# Side-chain chemistry of a minibinder against a plasmid maintenance system killer protein

A surface that mixes carboxylates with nonpolar side chains poses a chemical problem: a binder must exclude water from the greasy groups without leaving the charged ones stripped of partners. The site examined here, on the plasmid maintenance system killer protein from Pseudomonadota, was of this kind, and the binder was a three-helix protein of 68 residues.

Target sequence: MIISFRHAGLQAFFETGSKARIRPDHAARLRRILGVLDGASSIEQVRIPGYDLHKLGGNLAEFWSVKVNGNWRVIFRFDAGEVELVDYLDYH

Starting binder: MSRVERVIRKVERNGEQSPIVPWMVYEKLLAMALAEGDLEGARQALELMRRLKPAYEEAERRRRRAAQ

This is the structural model for those sequences.
């Protein structure tokens, strides 16, 4: 389950559907990703074709990345079935 | 420490200003605690929801007004 966000605009989108602080053309994809993350009890449930799921390293150890569109990613920490610090960024 | 207590501490540590995500989390913790027979975890989740309910209901009212 999702228990926290780092990105306030994505949090508002999750909570209310507000697109004000996300790219509107990402909304359908973000809704699907957030639904998968909120329903996941293991990281393997996020290993979906097209998501390009992979674990990050360095100062983002324990974080995973999934593909939104182009260079845009959703990243999150996964620990014992909890999805934490969900973020949404342009991956450069 | 139980999973319920661990998750509650994670939510409190994050310092969420919006009540909506914490409310959703506590609902799931209640369901999990009941399914596992964890009566103390269930009581803890219920008490947190009771405390959060006025803020949650106000947030839902604001959302409905903004949609009109």
């Amino acid at each position: 389950m999702i228990i926290s966000f780092r990105h306030a605009g994505l949090q508002a989108f999750f909570e209310t559907g507000s697109k004000a602080r996300i790219r509107p053309d990402h909304a359908a994809r973000l809704r699907r990703i957030l639904g998968v993350l909120d329903g996941a009890s293991s990281i393997e449930q996020v290993r979906i074709p097209g998501y390009d799921l992979h674990k990050l390293g360095g100062n983002l150890a324990e974080f995973w990345s999934v593909k939104v569109n182009g260079n845009w990613r959703v990243i999150f920490r996964f620990d014992a079935g909890e999805v934490e610090l969900v973020d949404y960024l342009d991956y450069h | 420490m139980s999973r319920v207590e661990r998750v509650i501490r994670k939510v409190e540590r994050n310092g969420e200003q919006s009540p909506i995500v914490p409310w959703m989390v506590y609902e799931k913790l209640l369901a999990m605690a009941l399914a596992e027979g964890d009566l103390e975890g269930a009581r803890q989740a219920l008490e947190l929801m009771r405390r959060l309910k006025p803020a949650y209901e106000e947030a839902e009212r604001r959302r409905r007004r903004a949609a009109q």

All structures, and the direction of every change in binding, came from computation and were not checked by experiment. Each design was made by mutating the current lead, the best binder up to that point, and was compared with it.

## Tryptophan in place of Lys10

Tryptophan at position 10, in the first helix, had a strongly negative predicted effect. Lys10 had rested against target Ile3 and Glu84 and formed salt bridges with Asp79 and Glu82. The mutant could not be placed reliably on the target, plausibly because a bulky, neutral indole suited this acidic patch poorly.

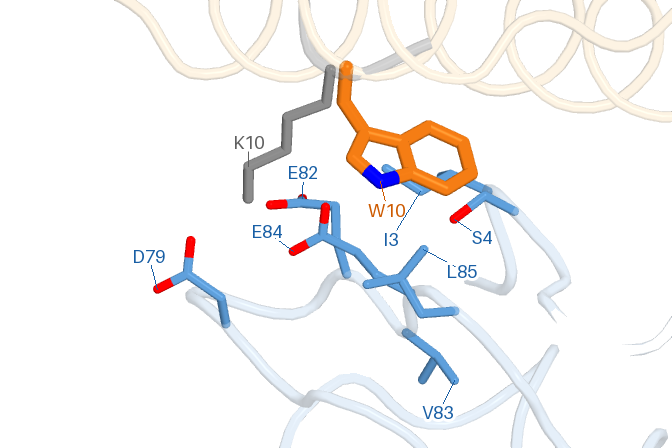
Tryptophan (orange) in place of Lys10 (gray), overlaid on the earlier design's pose, with target Ile3, Asp79, Glu82 and Glu84 among the residues in blue. These views use one predicted model apiece and draw its polar contacts as dashes; the text counts only contacts that most of the models share.

## Glutamate in place of Arg3 and arginine in place of Lys10

With glutamate at 3 and arginine at 10, predicted affinity decreased sharply. Both original residues had paired with target Glu82, and no dependable binding arrangement remained. Glu3 may have repelled that carboxylate, or the broader arginine tip may have fitted badly; the pair did not separate these possibilities.

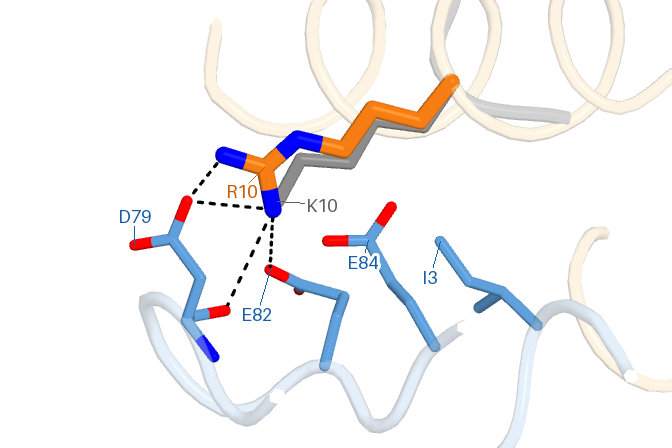
Arginine in place of Lys10, with target Ile3, Asp79, Glu82 and Glu84.

## Histidine in place of Asn14 and glutamate in place of Gln44

The design carrying His14 and Glu44 outperformed the starting binder in silico and became the current lead. Asn14, in the first helix, had touched and hydrogen-bonded to target Ser4. Histidine kept that bond, added one to target Glu84, and extended the packing to Ile3, Glu84 and Leu85. Position 44, in the third helix, made no lasting contact in either form, so the imidazole was the likelier contributor, although it was not tested alone.

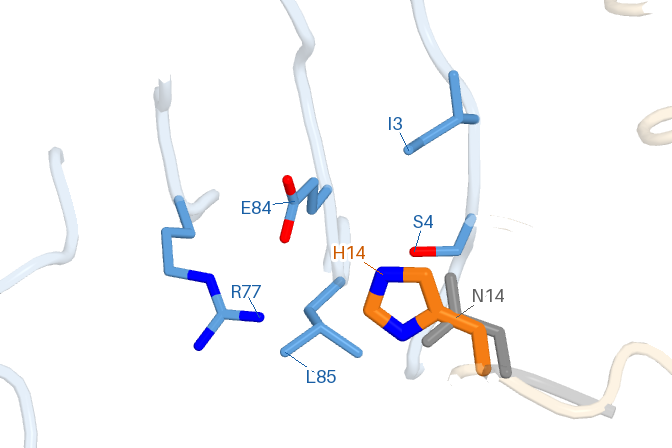
Histidine in place of Asn14, with target Ile3, Ser4, Arg77, Glu84 and Leu85.

## Tyrosine in place of Ile20 and histidine in place of Lys28

Introducing Tyr20 and His28 into the second helix gave what was expected to be a much weaker binder. Tyrosine retained the contact with target Glu15 and also reached Thr16. Histidine still lay against target Met1 but lacked lysine's salt bridge to Asp38. Losing that pairing to a shorter, mostly neutral side chain was a plausible cause, though tyrosine may have contributed.

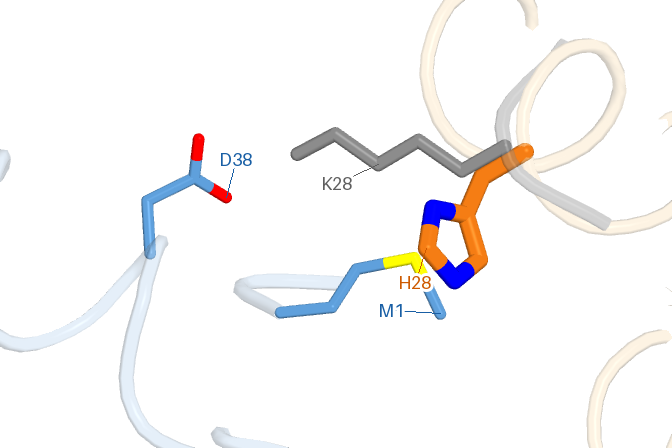
Histidine in place of Lys28, with target Met1 and Asp38.

## Glutamine in place of Glu12 and lysine in place of Gln17

Predicted affinity increased with Gln12 and Lys17, and both were carried forward. Neither position, in the first helix and the following loop respectively, touched the target consistently before or after, so contacts did not explain the gain. A more positive net charge may have suited the acidic site.

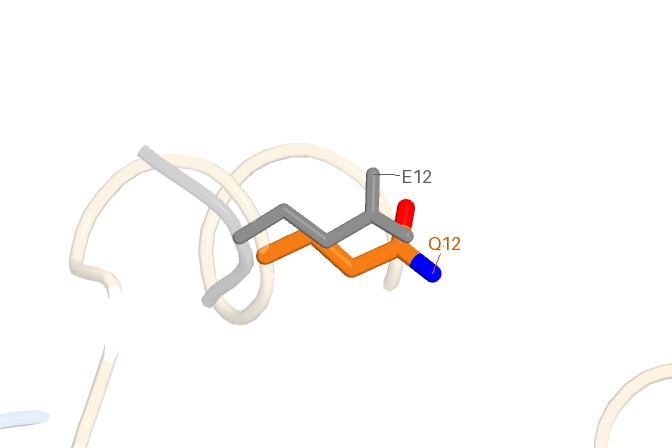
Glutamine in place of Glu12, with no target residue near enough to be drawn.

## Tryptophan in place of Val25 and histidine in place of Lys28

Trp25 combined with His28 underperformed the current lead by a wide margin in silico. Val25, in the second helix, had nestled against target Met1 and Ile3, while Lys28 had engaged target Met1 and Asp38. No convincing complex emerged for the mutant. Crowding by the indole, loss of the lysine's charge, or both could have been responsible.

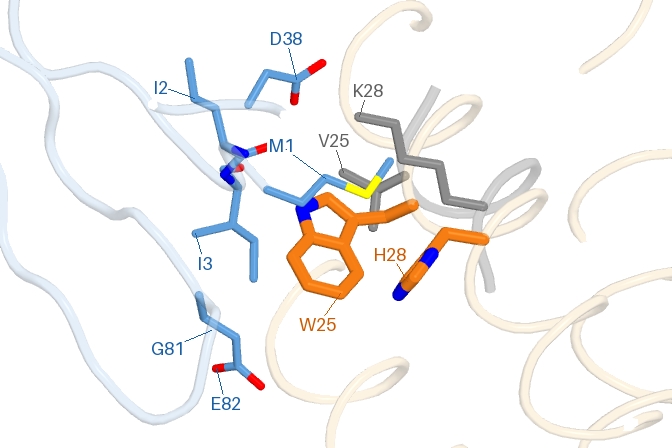
Tryptophan in place of Val25 and histidine in place of Lys28, with target Met1, Ile2, Ile3 and Asp38.

## Lysine in place of Arg6 and tryptophan in place of Ile20

The predicted effect of Lys6 with Trp20 was strongly negative. Arg6 had only grazed target Ala80 and Glu82, and Ile20 had leaned on target Glu15, yet the mutant's position on the target became uncertain. Such modest contacts offered little explanation, although an aromatic ring at 20 had again accompanied a large decline.

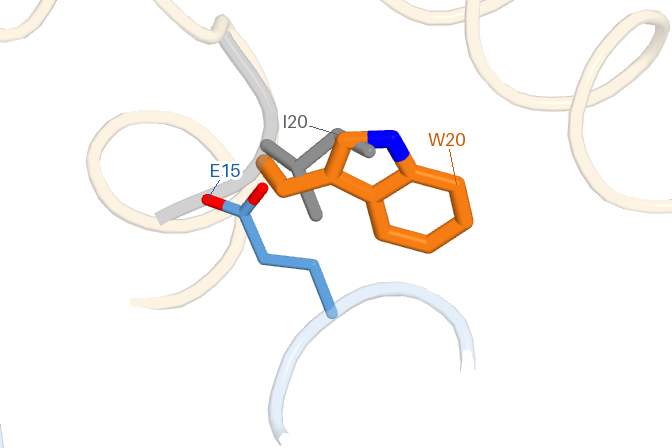
Tryptophan in place of Ile20, with target Glu15.

## Leucine in place of Val21

With leucine at 21, the design was expected to be a stronger binder, and it became the current lead. Valine, in the second helix, had contacted target Ile3, Phe5, Phe14 and Glu15. Leucine kept these partners, reached target Ser4 and gained a backbone hydrogen bond with Glu15, while binder Leu29 settled against target Met1. The extra carbon probably filled this largely nonpolar space more completely.

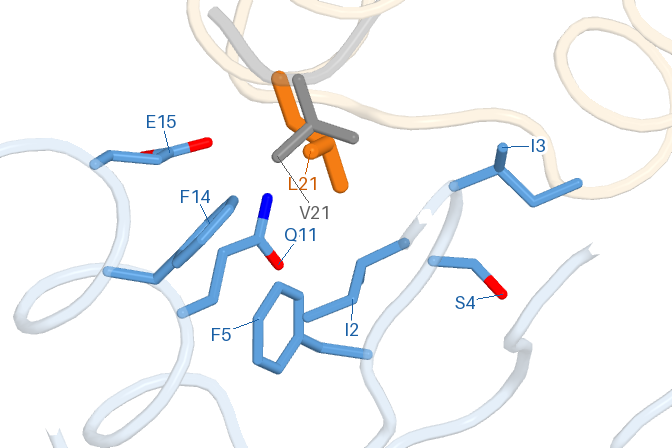
Leucine in place of Val21, with target Ile3, Ser4, Phe5, Phe14 and Glu15.

## Arginine in place of Val7 and leucine in place of Val25

Predicted affinity decreased greatly with Arg7 and Leu25. Arginine added a salt bridge to valine's packing against target Glu82, and leucine preserved the contacts with target Met1 and Ile3. Elsewhere, however, binder Arg3 lost its bridge to Glu82, His14 its hydrogen bond to target Glu84, and Leu21 its contact with target Ile3. The larger side chains seemed to have disturbed the surrounding fit.

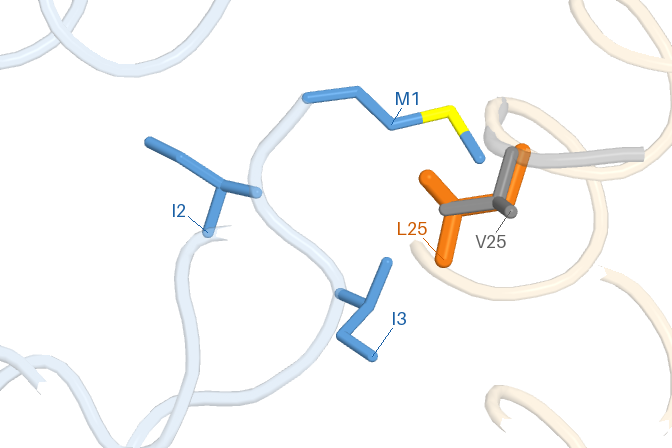
Leucine in place of Val25, with target Met1, Ile2 and Ile3.

## Alanine in place of Val11 and phenylalanine in place of Leu29

The design with Ala11 and Phe29 markedly underperformed in silico. Alanine scarcely reached target Ile3, which valine had covered, and phenylalanine simply retained leucine's contact with target Met1. Binder Val7 and Lys10 gained packing against target Ile3 and Glu84 respectively, but His14 lost its hydrogen bond to Glu84. Either mutation may have shifted the seating of the first helix.

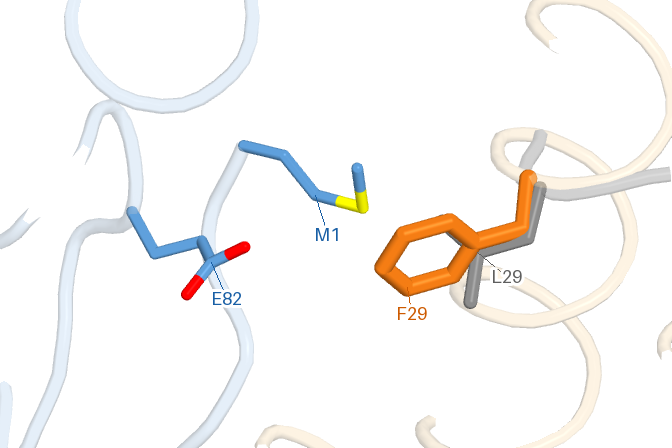
Phenylalanine in place of Leu29, with target Met1 and Glu82.

## Phenylalanine in place of Leu21

Phenylalanine at 21 had a large negative predicted effect. It kept leucine's packing partners and added target Ile2, but lost the backbone hydrogen bond with Glu15. Although binder Arg6, Lys10 and His14 made new contacts, Val11 parted from target Ile3, and His14 lost its hydrogen bonds to target Ser4 and Glu84. The ring apparently exceeded the space that leucine had filled.

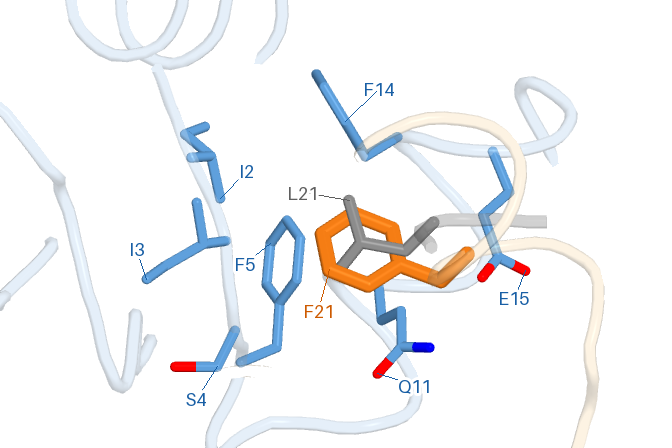
Phenylalanine in place of Leu21, with target Ile2, Ile3, Ser4, Phe5, Phe14 and Glu15.

## Asparagine in place of Val7

Asparagine at 7, in the first helix, was expected to make a far weaker binder. It stayed against target Glu82 and hydrogen-bonded to it. Binder Lys10 gained packing against target Glu84 but lost its salt bridge to Glu82 and its bond to the Asp79 backbone, and binder Val11 left target Ile3. As with arginine here, a polar group may have competed with an existing partner of Glu82.

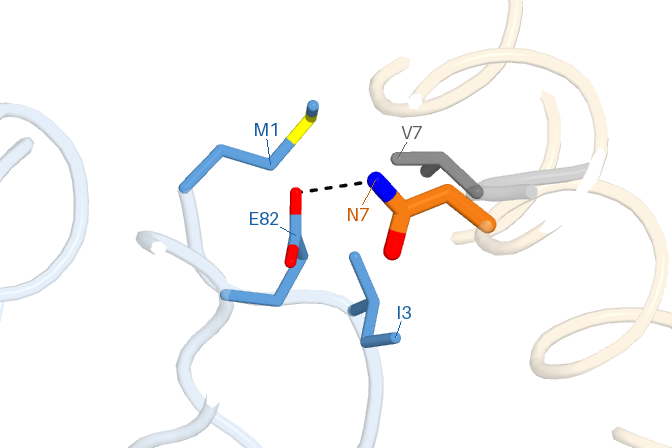
Asparagine in place of Val7, with target Met1, Ile3 and Glu82.

## Tyrosine in place of Lys10 and glutamine in place of Leu21

Together, Tyr10 and Gln21 decreased predicted affinity steeply. Tyrosine touched target Ile3 and Glu84 and hydrogen-bonded to Ser4, but gave up lysine's salt bridges to Asp79, Glu82 and Glu84. Glutamine held only target Glu15, leaving leucine's nonpolar partners. Binder Val11 also lost its packing and His14 its hydrogen bonds. Both charge pairing and hydrophobic burial probably suffered.

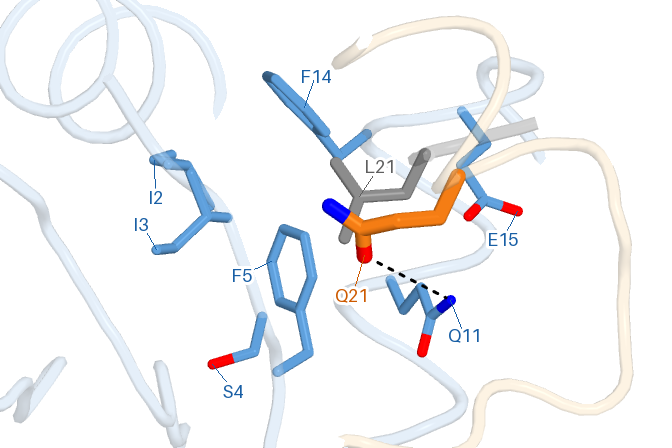
Glutamine in place of Leu21, with target Ile3, Phe5, Phe14 and Glu15.

## Arginine in place of Ile20

Arginine at 20 left predicted affinity essentially unchanged and was not retained. It lay against target Glu15, as isoleucine had, and reached Thr16 without forming a salt bridge. New contacts from binder Arg6 and Met24 may have offset the hydrogen bonds lost from His14 to target Glu84 and from Ser18 to target Glu15.

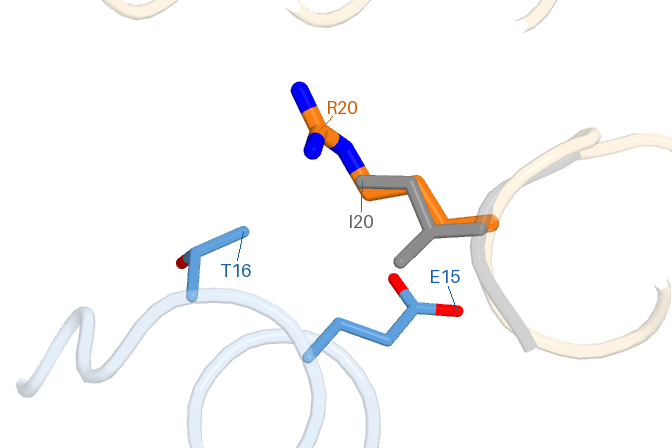
Arginine in place of Ile20, with target Glu15 and Thr16.

## Tyrosine in place of Val25 and histidine in place of Met32

In silico, Tyr25 with His32 underperformed severely. Val25 had fitted against target Met1 and Ile3, whereas Met32, farther along the second helix, had only brushed Met1. The mutant yielded no trustworthy bound orientation. Crowding at 25 would agree with the earlier enlargements there, though each came with another mutation.

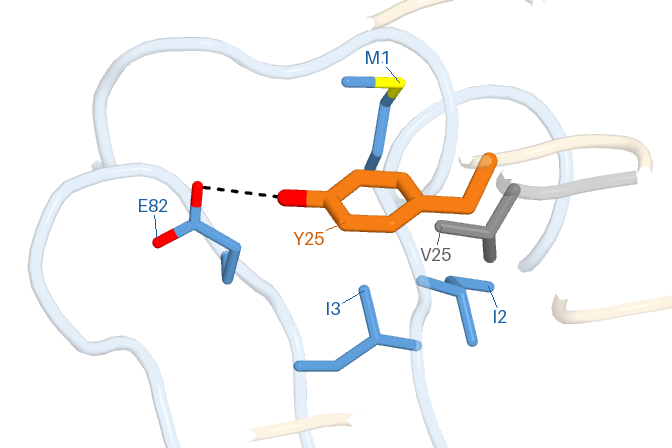
Tyrosine in place of Val25, with target Met1, Ile2, Ile3 and Glu82.

## Asparagine in place of Lys10 and leucine in place of Glu16

For Asn10 with Leu16, the predicted effect was strongly negative. Asparagine still touched target Ile3 but replaced none of lysine's polar interactions with Asp79, Glu82 and Glu84. In the loop, leucine forfeited Glu16's hydrogen bond to target Gln11, and binder His14 also lost its bond to Glu84. Either mutation could have accounted for the decline.

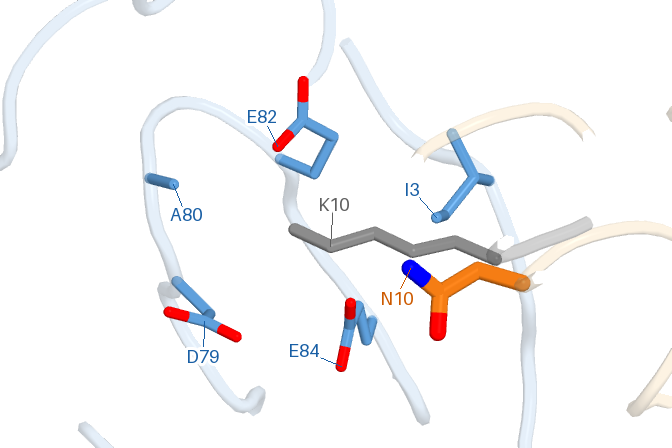
Asparagine in place of Lys10, with target Ile3, Asp79, Glu82 and Glu84.

## The final design and the preferences of the site

The best design carried glutamine in place of Glu12, histidine in place of Asn14, lysine in place of Gln17, leucine in place of Val21 and glutamate in place of Gln44. Its interface was modelled with confidence, and it was expected to be a much stronger binder than the starting design.

Final binder: MSRVERVIRKVQRHGEKSPILPWMVYEKLLAMALAEGDLEGAREALELMRRLKPAYEEAERRRRRAAQ

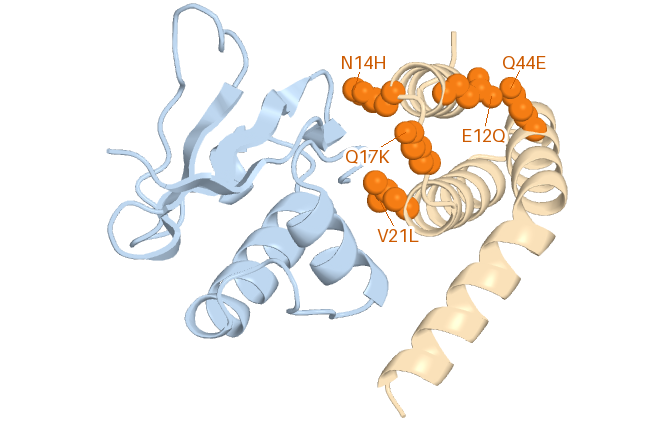
The final complex, with the target in pale blue, the binder in pale orange and the mutated side chains as orange spheres.

The predictions favored closely sized aliphatic side chains over the target's Met1, Ile3, Phe5 and Phe14. At binder position 21, leucine surpassed both valine and phenylalanine, and Val11, Met24, Val25 and Leu29 completed the nonpolar face. Around it, they favored lysine at 10 for target Asp79, Glu82 and Glu84, and designs with histidine at 14 for target Ser4 and Glu84. Binder Arg3 and Lys28 supplied positive partners for target Glu82 and Asp38.

The predictions disfavored replacing Lys10, making position 7 polar, enlarging 25, shrinking 11, removing the charge at 28 or placing an aromatic ring at 20, although the last four conclusions rested only on paired mutations. Across the site, a new contact brought no predicted benefit when it came at the expense of the polar interactions of binder Lys10 and His14.